The target is a bacterial tetratricopeptide repeat protein.

Target sequence: MTPLDRHQAELLYEGAQALVRGDKERARALLLELVELNENIPEAWLWLSGAVDDPADQRVALENVLALDPDNPYAQEGLAYLDAQRS

Starting nanobody, numbered sequentially along the chain: EVQLVESGGGLVQPGRSLTLSCAASGFSISDYDMGWYRQAPGKQRELVAAIVLDLPIYADSVKGRFTISRDNAKNSIYLQMNSLRPEDTALYYCAAFRLLGYGEEYWGQGTQVTVSS

Folding the sequences together gives this model.
């Protein structure tokens, strides 16, 4: 687990808060900046998956979560949900 | 049967503290995002604090004064409210939800907090 510096922690928090408040555009901008600075934050990828609309982008984000945290239950459930959408 | 039951509300003077509790039954809170919301008369319901994807999140108006916590063994979440102000007066709701919408959303009935001289 890579420790977050103050700026990275602020991006994660503000991005997550924006998403919970329904401001997807802001959440996406903050979380994209964060993963560009530090791609090794599974939580950042997970939050980003909720902030993007395109299922292909959602899948990429969730796959990055599993690459860092293979047993992550949220990412497993999210990918299962996306797979069910194809039916 | 799924239930969320809030308790701990009341009438308090400004500057005092309260602890709200939310006991869940019928499901495990460890499988859900959990949060506290509030609604004052004539206003929209607003987020106060939540644990979403294991990250605690606070509204700007309560940062540094309120703390959300989770006790999985008691299947409960708590809201410690310090330095209460009259503008914190509201009906406080406990909620369970999932960020990606993969489950049902559950709400409690609410517990009233009134901060007045």

Every structure and binding outcome described here is predicted by computation, and none has been measured.

## Round 1

Is this binder improved by Y32M in CDR1 together with Y102Q in CDR3?

It appears not; predicted binding worsens, so the starting design remains the reference, the design that new edits build on and are compared with. Both edits replace an aromatic ring with a flexible side chain. Neither design can be placed reliably on the target, so contacts cannot explain the decline.

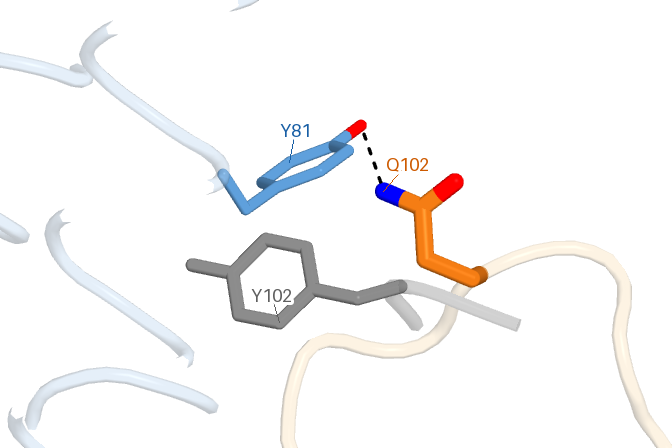
Y102Q near target Y81, with the old binder overlaid on the new pose, the old side chain in gray, the new one in orange and the target in blue. Only one of the repeated predictions is pictured each time, with dashes for its possible hydrogen bonds; the text counts only contacts that most of the models share.

## Round 2

If the binder carried I57E in CDR2 and L100F in CDR3, would its binding get stronger?

No, it is predicted to weaken instead, and the reference stays. One edit puts a charge in place of a hydrophobic side chain, and the other adds aromatic bulk. With the binding position uncertain before and after, neither can be singled out.

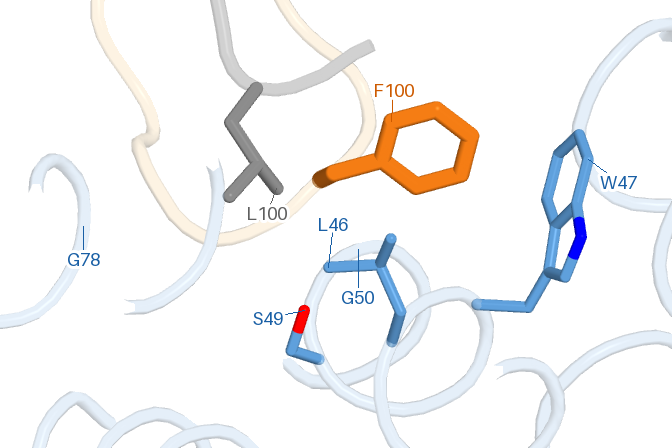
L100F with target L46, W47, S49, G50 and G78.

## Round 3

Do Y58L in CDR2 and L100Y in CDR3 weaken the interaction?

Yes, the modelled interaction weakens, and both edits are dropped. In effect, the binder trades a phenol ring in one loop for a phenol ring in another. It still has no dependable placement from which to read a cause.

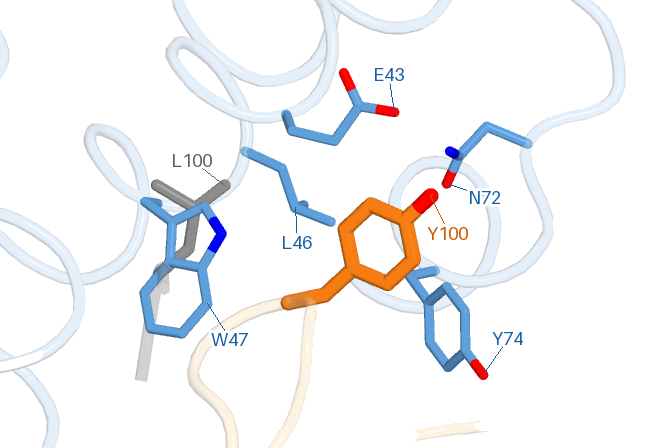
L100Y near target L46, W47 and Y74, with the old binder overlaid on the new pose.

## Round 4

What does Y58V in CDR2 do to binding?

It leaves predicted binding about the same, so the reference keeps Y58. Valine is much smaller than tyrosine, but the interface is undefined with either, so this says little about what a docked binder would tolerate.

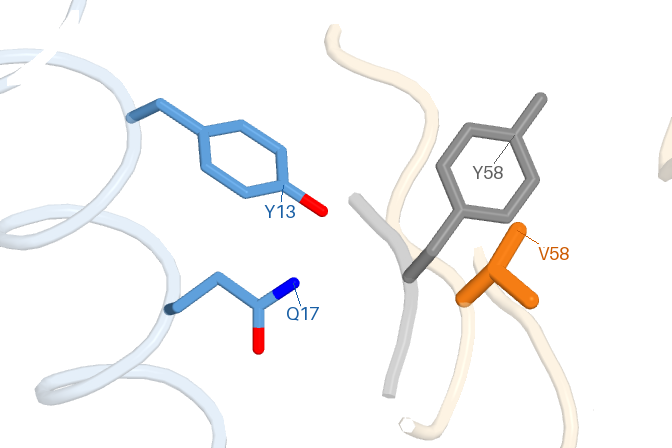
Y58V with target Y13 and Q17.

## Round 5

Would A59D in CDR2 help or hurt the interaction?

It helps greatly in the prediction, and this design becomes the reference. The binder now takes a well-defined position, with its D59 forming a salt bridge to target R21. Alanine's methyl group cannot pair with a positive charge, whereas aspartate's carboxylate can. That pairing plausibly anchors the binder in one orientation against the target's helices.

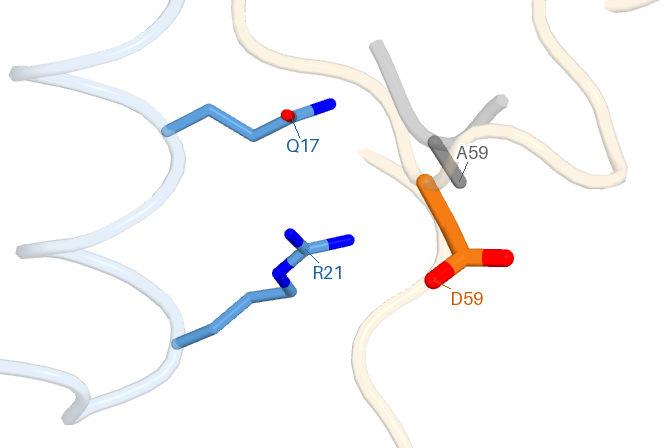
A59D with target Q17 and R21.

## Round 6

Is the binder improved by L53F in CDR2 and R98L in CDR3?

It appears not; computed binding worsens, and neither edit is kept. Binder F53 rests against target L46, W47 and Y74, as the leucine does. At binder position 98, however, arginine forms a salt bridge to target E77, while leucine finds no lasting partner. Binder I57 also loses target A16, and binder L100 loses target L46. The missing charge pair is a likely cause, though this round cannot separate the edits.

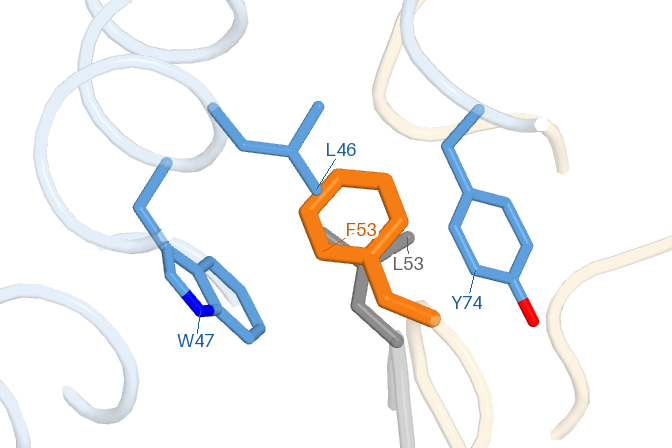
L53F with target L46, W47 and Y74.

## Round 7

If the binder carried L53F with its CDR2 neighbor V52A, would binding get stronger?

No, it is expected to stay about the same, and the reference is unchanged. Binder F53 again keeps the leucine's partners, while the smaller A52 holds target W47 but lets go of V20. Binder Y37 and A50 now reach target V20, perhaps compensating. Binder L47 also meets target R21, and binder L100 leaves target L46. Since L53F is tolerated here, R98L looks the likelier liability in round 6.

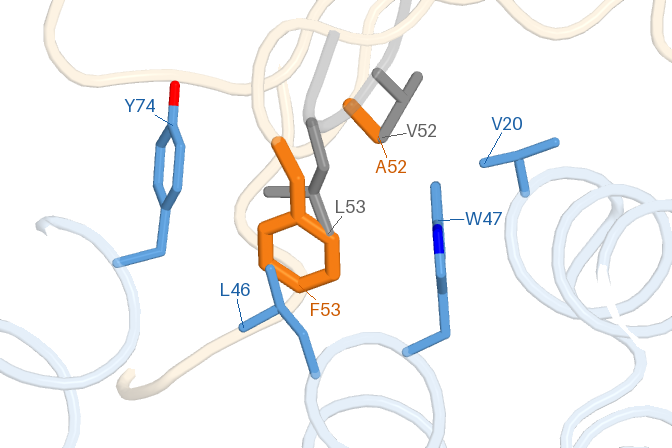
L53F and V52A with target V20, L46, W47 and Y74.

## Round 8

Do Y58I in CDR2 and Y102V in CDR3 weaken the interaction?

Yes, the predicted interaction weakens sharply, and both are discarded. Binder residue 58 keeps its backbone hydrogen bonds to target Y13 and Q17, and binder residue 102 still lies against target Y81. The losses fall nearby: binder I57 separates from target A16 and V20, and binder D60 loses its hydrogen bond to target Q17, although binder L47 gains target R21. Isoleucine branches close to the backbone and may disturb this stretch of CDR2, but a share for Y102V cannot be excluded.

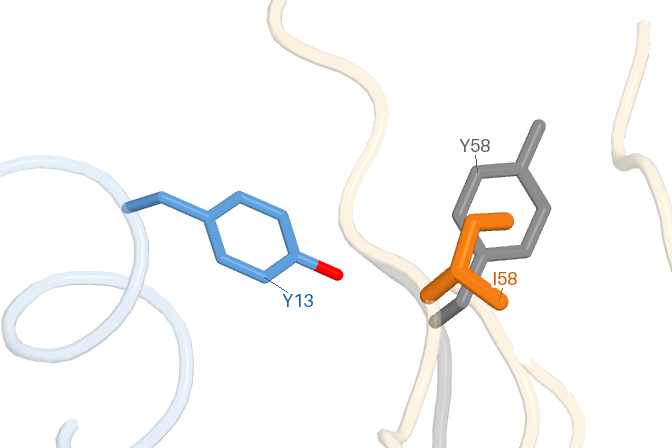
Y58I with target Y13.

## Round 9

What do I29V in CDR1 and Y102G in CDR3 do to binding?

They enhance modelled binding, and both enter the reference. Binder residue 29 has no persistent target contact in either form. Binder Y102 leans on target Y81, whereas glycine only grazes it, so the contacts do not explain the gain. Glycine might let CDR3 settle more comfortably, or valine might adjust the binder's internal packing.

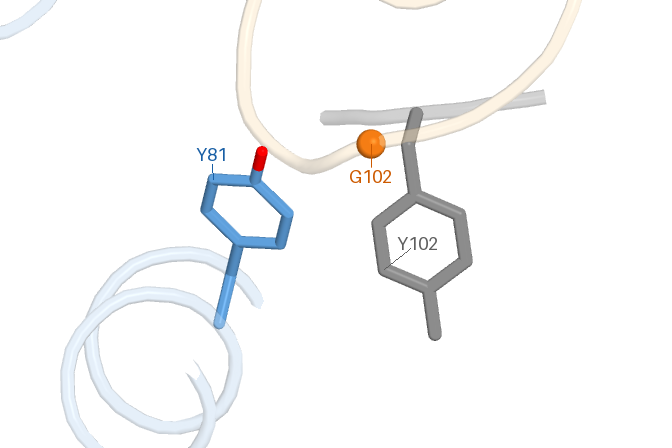
Y102G with target Y81.

## Round 10

Would V52L in CDR2 and L100W in CDR3 help or hurt?

They hurt predicted binding badly, and the reference stands. Binder L52 adds target A16 to the valine's partners, V20 and W47, and binder W100 keeps the contact with target L46. Binder Y37 and A50 also reach target V20. Yet binder D54 loses both its hydrogen bond and its packing with target Y74. The added bulk may shift the loops enough to cost a specific polar interaction that extra touching cannot replace.

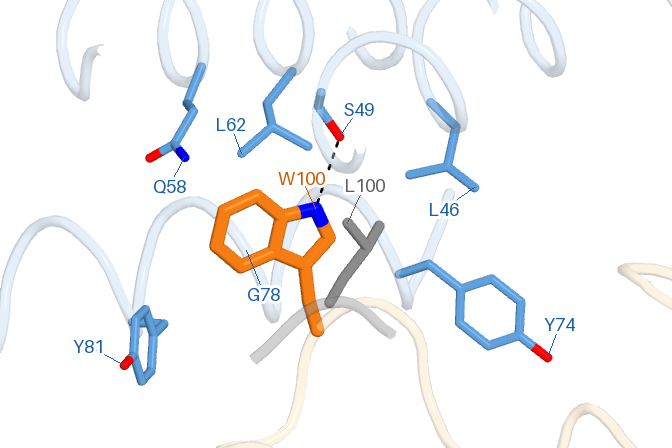
L100W with nearby target residues, including L46, S49, Y74 and Y81.

## Round 11

Is the binder improved by the CDR2 edit V52A alone?

It appears not; computed binding hardly changes, and V52 stays. Alanine again keeps target W47 and loses V20. Meanwhile, binder Y37 hydrogen-bonds to the backbone of target V20, binder I57 meets target W47, and binder L100 meets target S49. The surrounding residues seem able to make up for a smaller side chain.

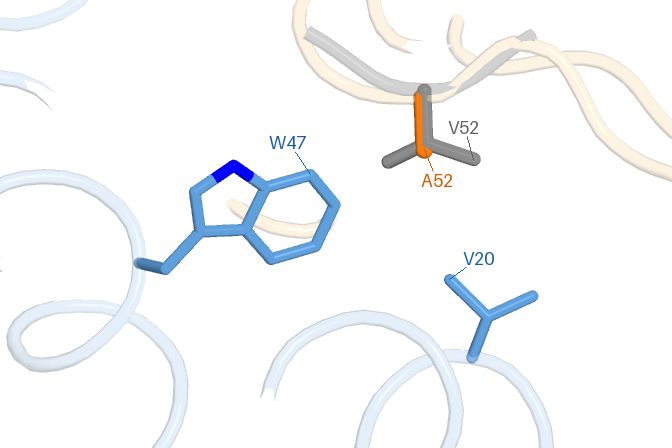
V52A with target V20 and W47.

## Round 12

If the binder carried D54L in CDR2, would binding get stronger?

No, it is predicted to weaken, so the reference retains D54. Aspartate both sits against target Y74 and hydrogen-bonds to it. Leucine has a similar shape and keeps the packing, but its side chain cannot accept a hydrogen bond. This isolated edit suggests that the polar interaction matters, supporting the reading of round 10.

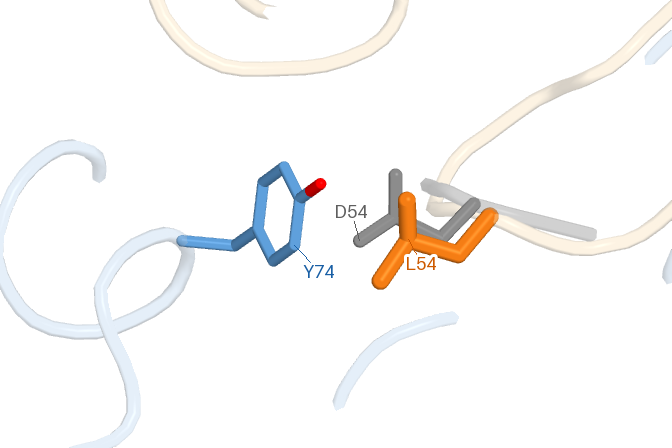
D54L with target Y74.

## Round 13

Do L53W in CDR2 and G101K in CDR3 weaken the interaction?

Yes, the modelled interaction weakens, and neither is carried forward. Binder W53 retains target L46, W47 and Y74. Where binder G101 only skims target Y81, lysine lies along it, makes a backbone hydrogen bond to it and forms a salt bridge with target E77. Binder L100, though, moves from target L46 to L62. Tryptophan may crowd the patch, or the loop may need glycine's flexibility; the contacts do not settle which.

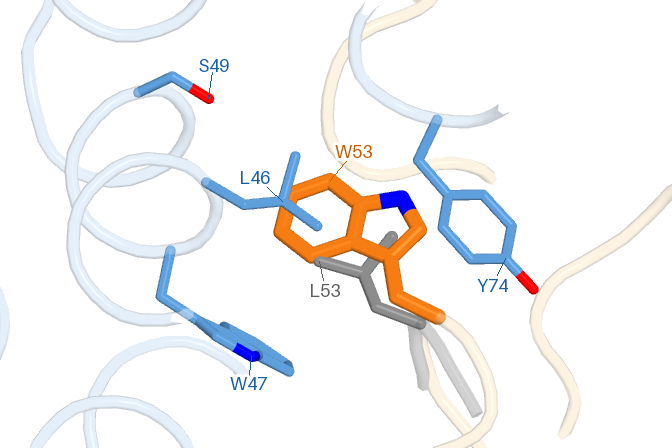
L53W with target L46, W47, S49 and Y74.

## Round 14

What do L55M in CDR2 and R98K in CDR3 do to binding?

They enhance predicted binding, and both join the reference. Binder L55 contacts target W47, while the longer, unbranched methionine reaches target L12 as well. Binder K98 preserves the arginine's salt bridge to target E77. Wider hydrophobic coverage with the charge pair intact is a reasonable explanation, although the credit belongs to the two edits together.

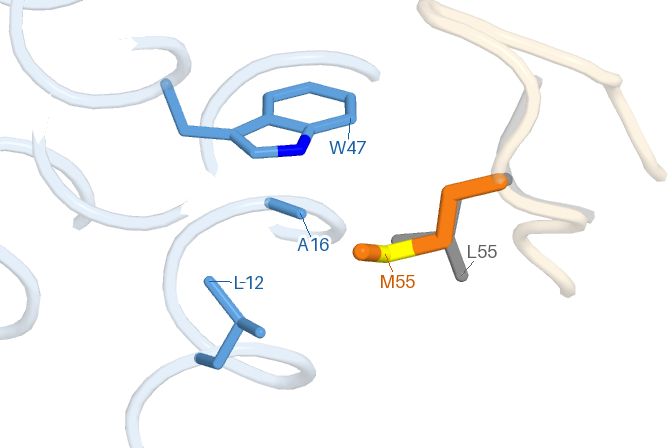
L55M with target L12, A16 and W47.

## Round 15

Would L53K in CDR2 and G101V in CDR3 help or hurt?

They hurt severely in the prediction, and both are dropped. Binder K53 still touches target L46 and Y74 but loses W47, while binder V101 presses more closely on target Y81 than glycine does. Binder M55 exchanges target L12 for Y13, and binder L99 gains target V20. A charge is probably costly on this hydrophobic patch. However, this round and round 13 both remove binder G101, so that loss may contribute too.

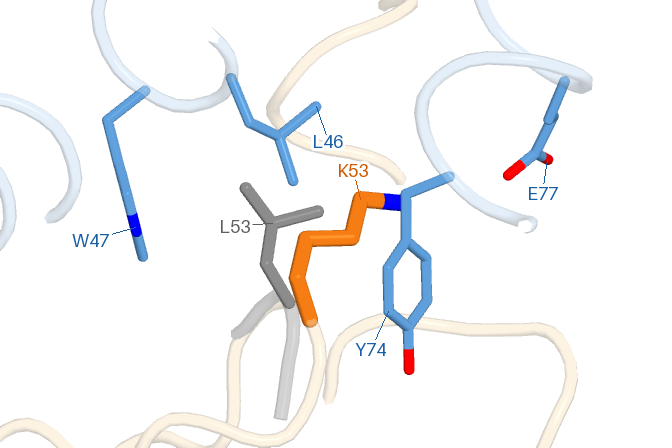
L53K with target L46, W47, Y74 and E77.

## Round 16

Is the binder improved by K98F and L99F, both in CDR3?

It appears not; computed binding worsens, and the reference holds. Binder F99 adds target V20 to the leucine's partners, L19 and W47. Binder F98 gives up the salt bridge to target E77 and makes no stable contact in its place. As in round 6, a hydrophobic residue at 98 accompanies a decline, suggesting that the positive charge is useful.

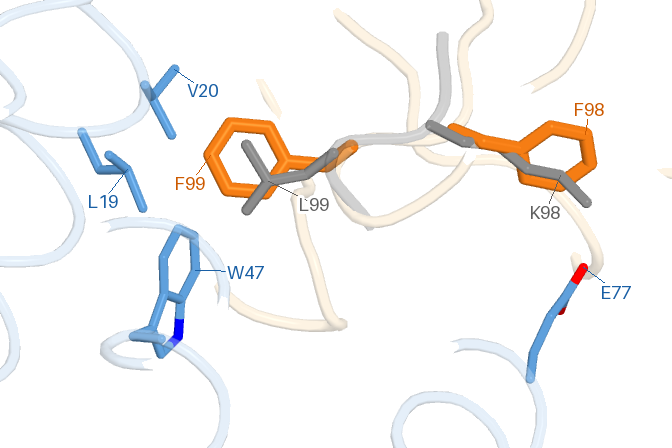
L99F and K98F with target L19, V20, W47 and E77.

## Round 17

If the binder carried M55L and D59A in CDR2, would binding get stronger?

No, it is predicted to weaken greatly, and the reference keeps M55 and D59. With both starting residues restored, the binder no longer docks convincingly, leaving no reliable counterpart to its contacts with target L12, W47 and R21. Earlier references dock well with L55, so removing the D59 salt bridge is probably the main cause, mirroring round 5.

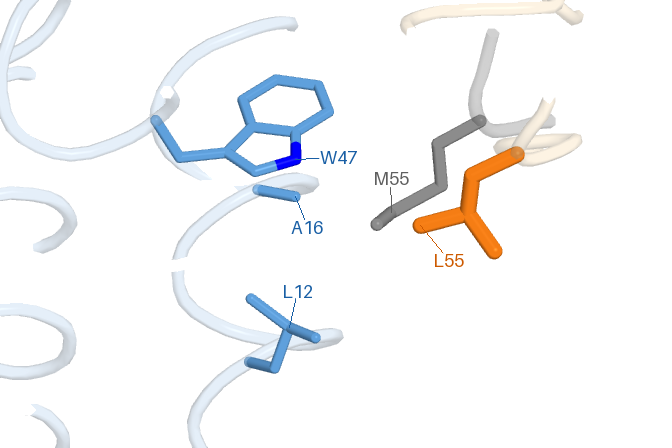
M55L with target L12, A16 and W47.

## Round 18

Does P56M in CDR2 weaken the interaction?

No, the modelled interaction is essentially unaffected, and the reference keeps P56. Proline and methionine alike only brush target Y13. Binder K98 gains some packing against target E77, without evident benefit. Position 56 seems too peripheral for this swap to matter.

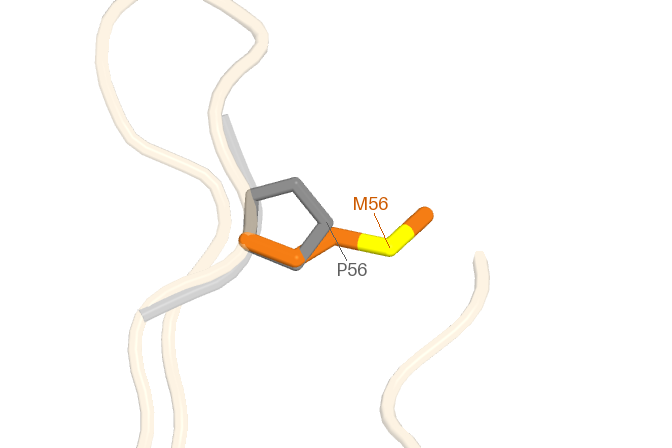
P56M, with no target residue close enough to be drawn.

## The resulting design

The best design is the reference from round 14, carrying I29V, L55M, A59D, R98K and Y102G. It is predicted to bind far better than the starting nanobody, through a confidently modelled interface.

Its sequence: EVQLVESGGGLVQPGRSLTLSCAASGFSVSDYDMGWYRQAPGKQRELVAAIVLDMPIYDDSVKGRFTISRDNAKNSIYLQMNSLRPEDTALYYCAAFKLLGGGEEYWGQGTQVTVSS

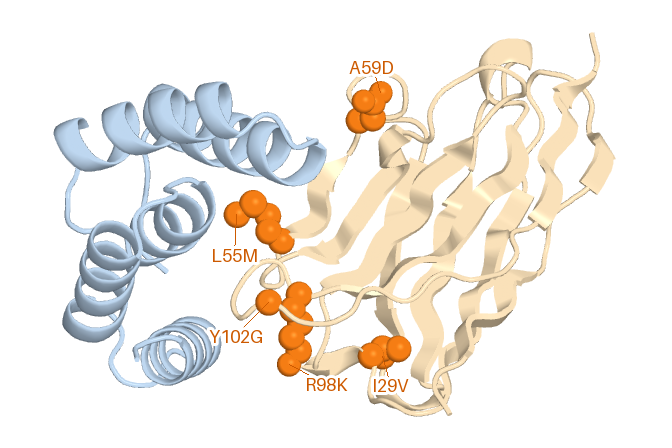
The whole final complex, with the target in pale blue, the binder in pale orange and the side chains that differ from the start as orange spheres.

## What this target wants

The predictions favor a binder that combines hydrophobic packing with matched charges. The clearest preference is for aspartate at binder position 59, facing target R21. They also favor lysine or arginine at binder position 98, facing target E77, and a hydrogen-bonding aspartate at binder position 54, facing target Y74.

The hydrophobic contacts center on target W47, which meets binder V52, L53, M55 and L99, while binder L100 covers target L46. Medium-sized nonpolar side chains suit these positions, with alanine tolerated at 52 and, alongside it, phenylalanine at 53. Binder I57 lies along the target helix bearing Y13, A16, Q17 and V20, supported by backbone hydrogen bonds from binder Y58 and by framework residues L47, D60 and K63. The favored CDR3 has glycines at 101 and 102, though neither is tested alone.

The predictions argue against giving up either salt bridge or the hydrogen bond to target Y74. More tentatively, because the evidence comes from paired edits, they disfavor lysine or tryptophan at binder position 53, isoleucine at 58, and added bulk at 52 and 100 together. Larger side chains often touch more of this target without improving predicted binding, so preserving the existing polar pairings comes first.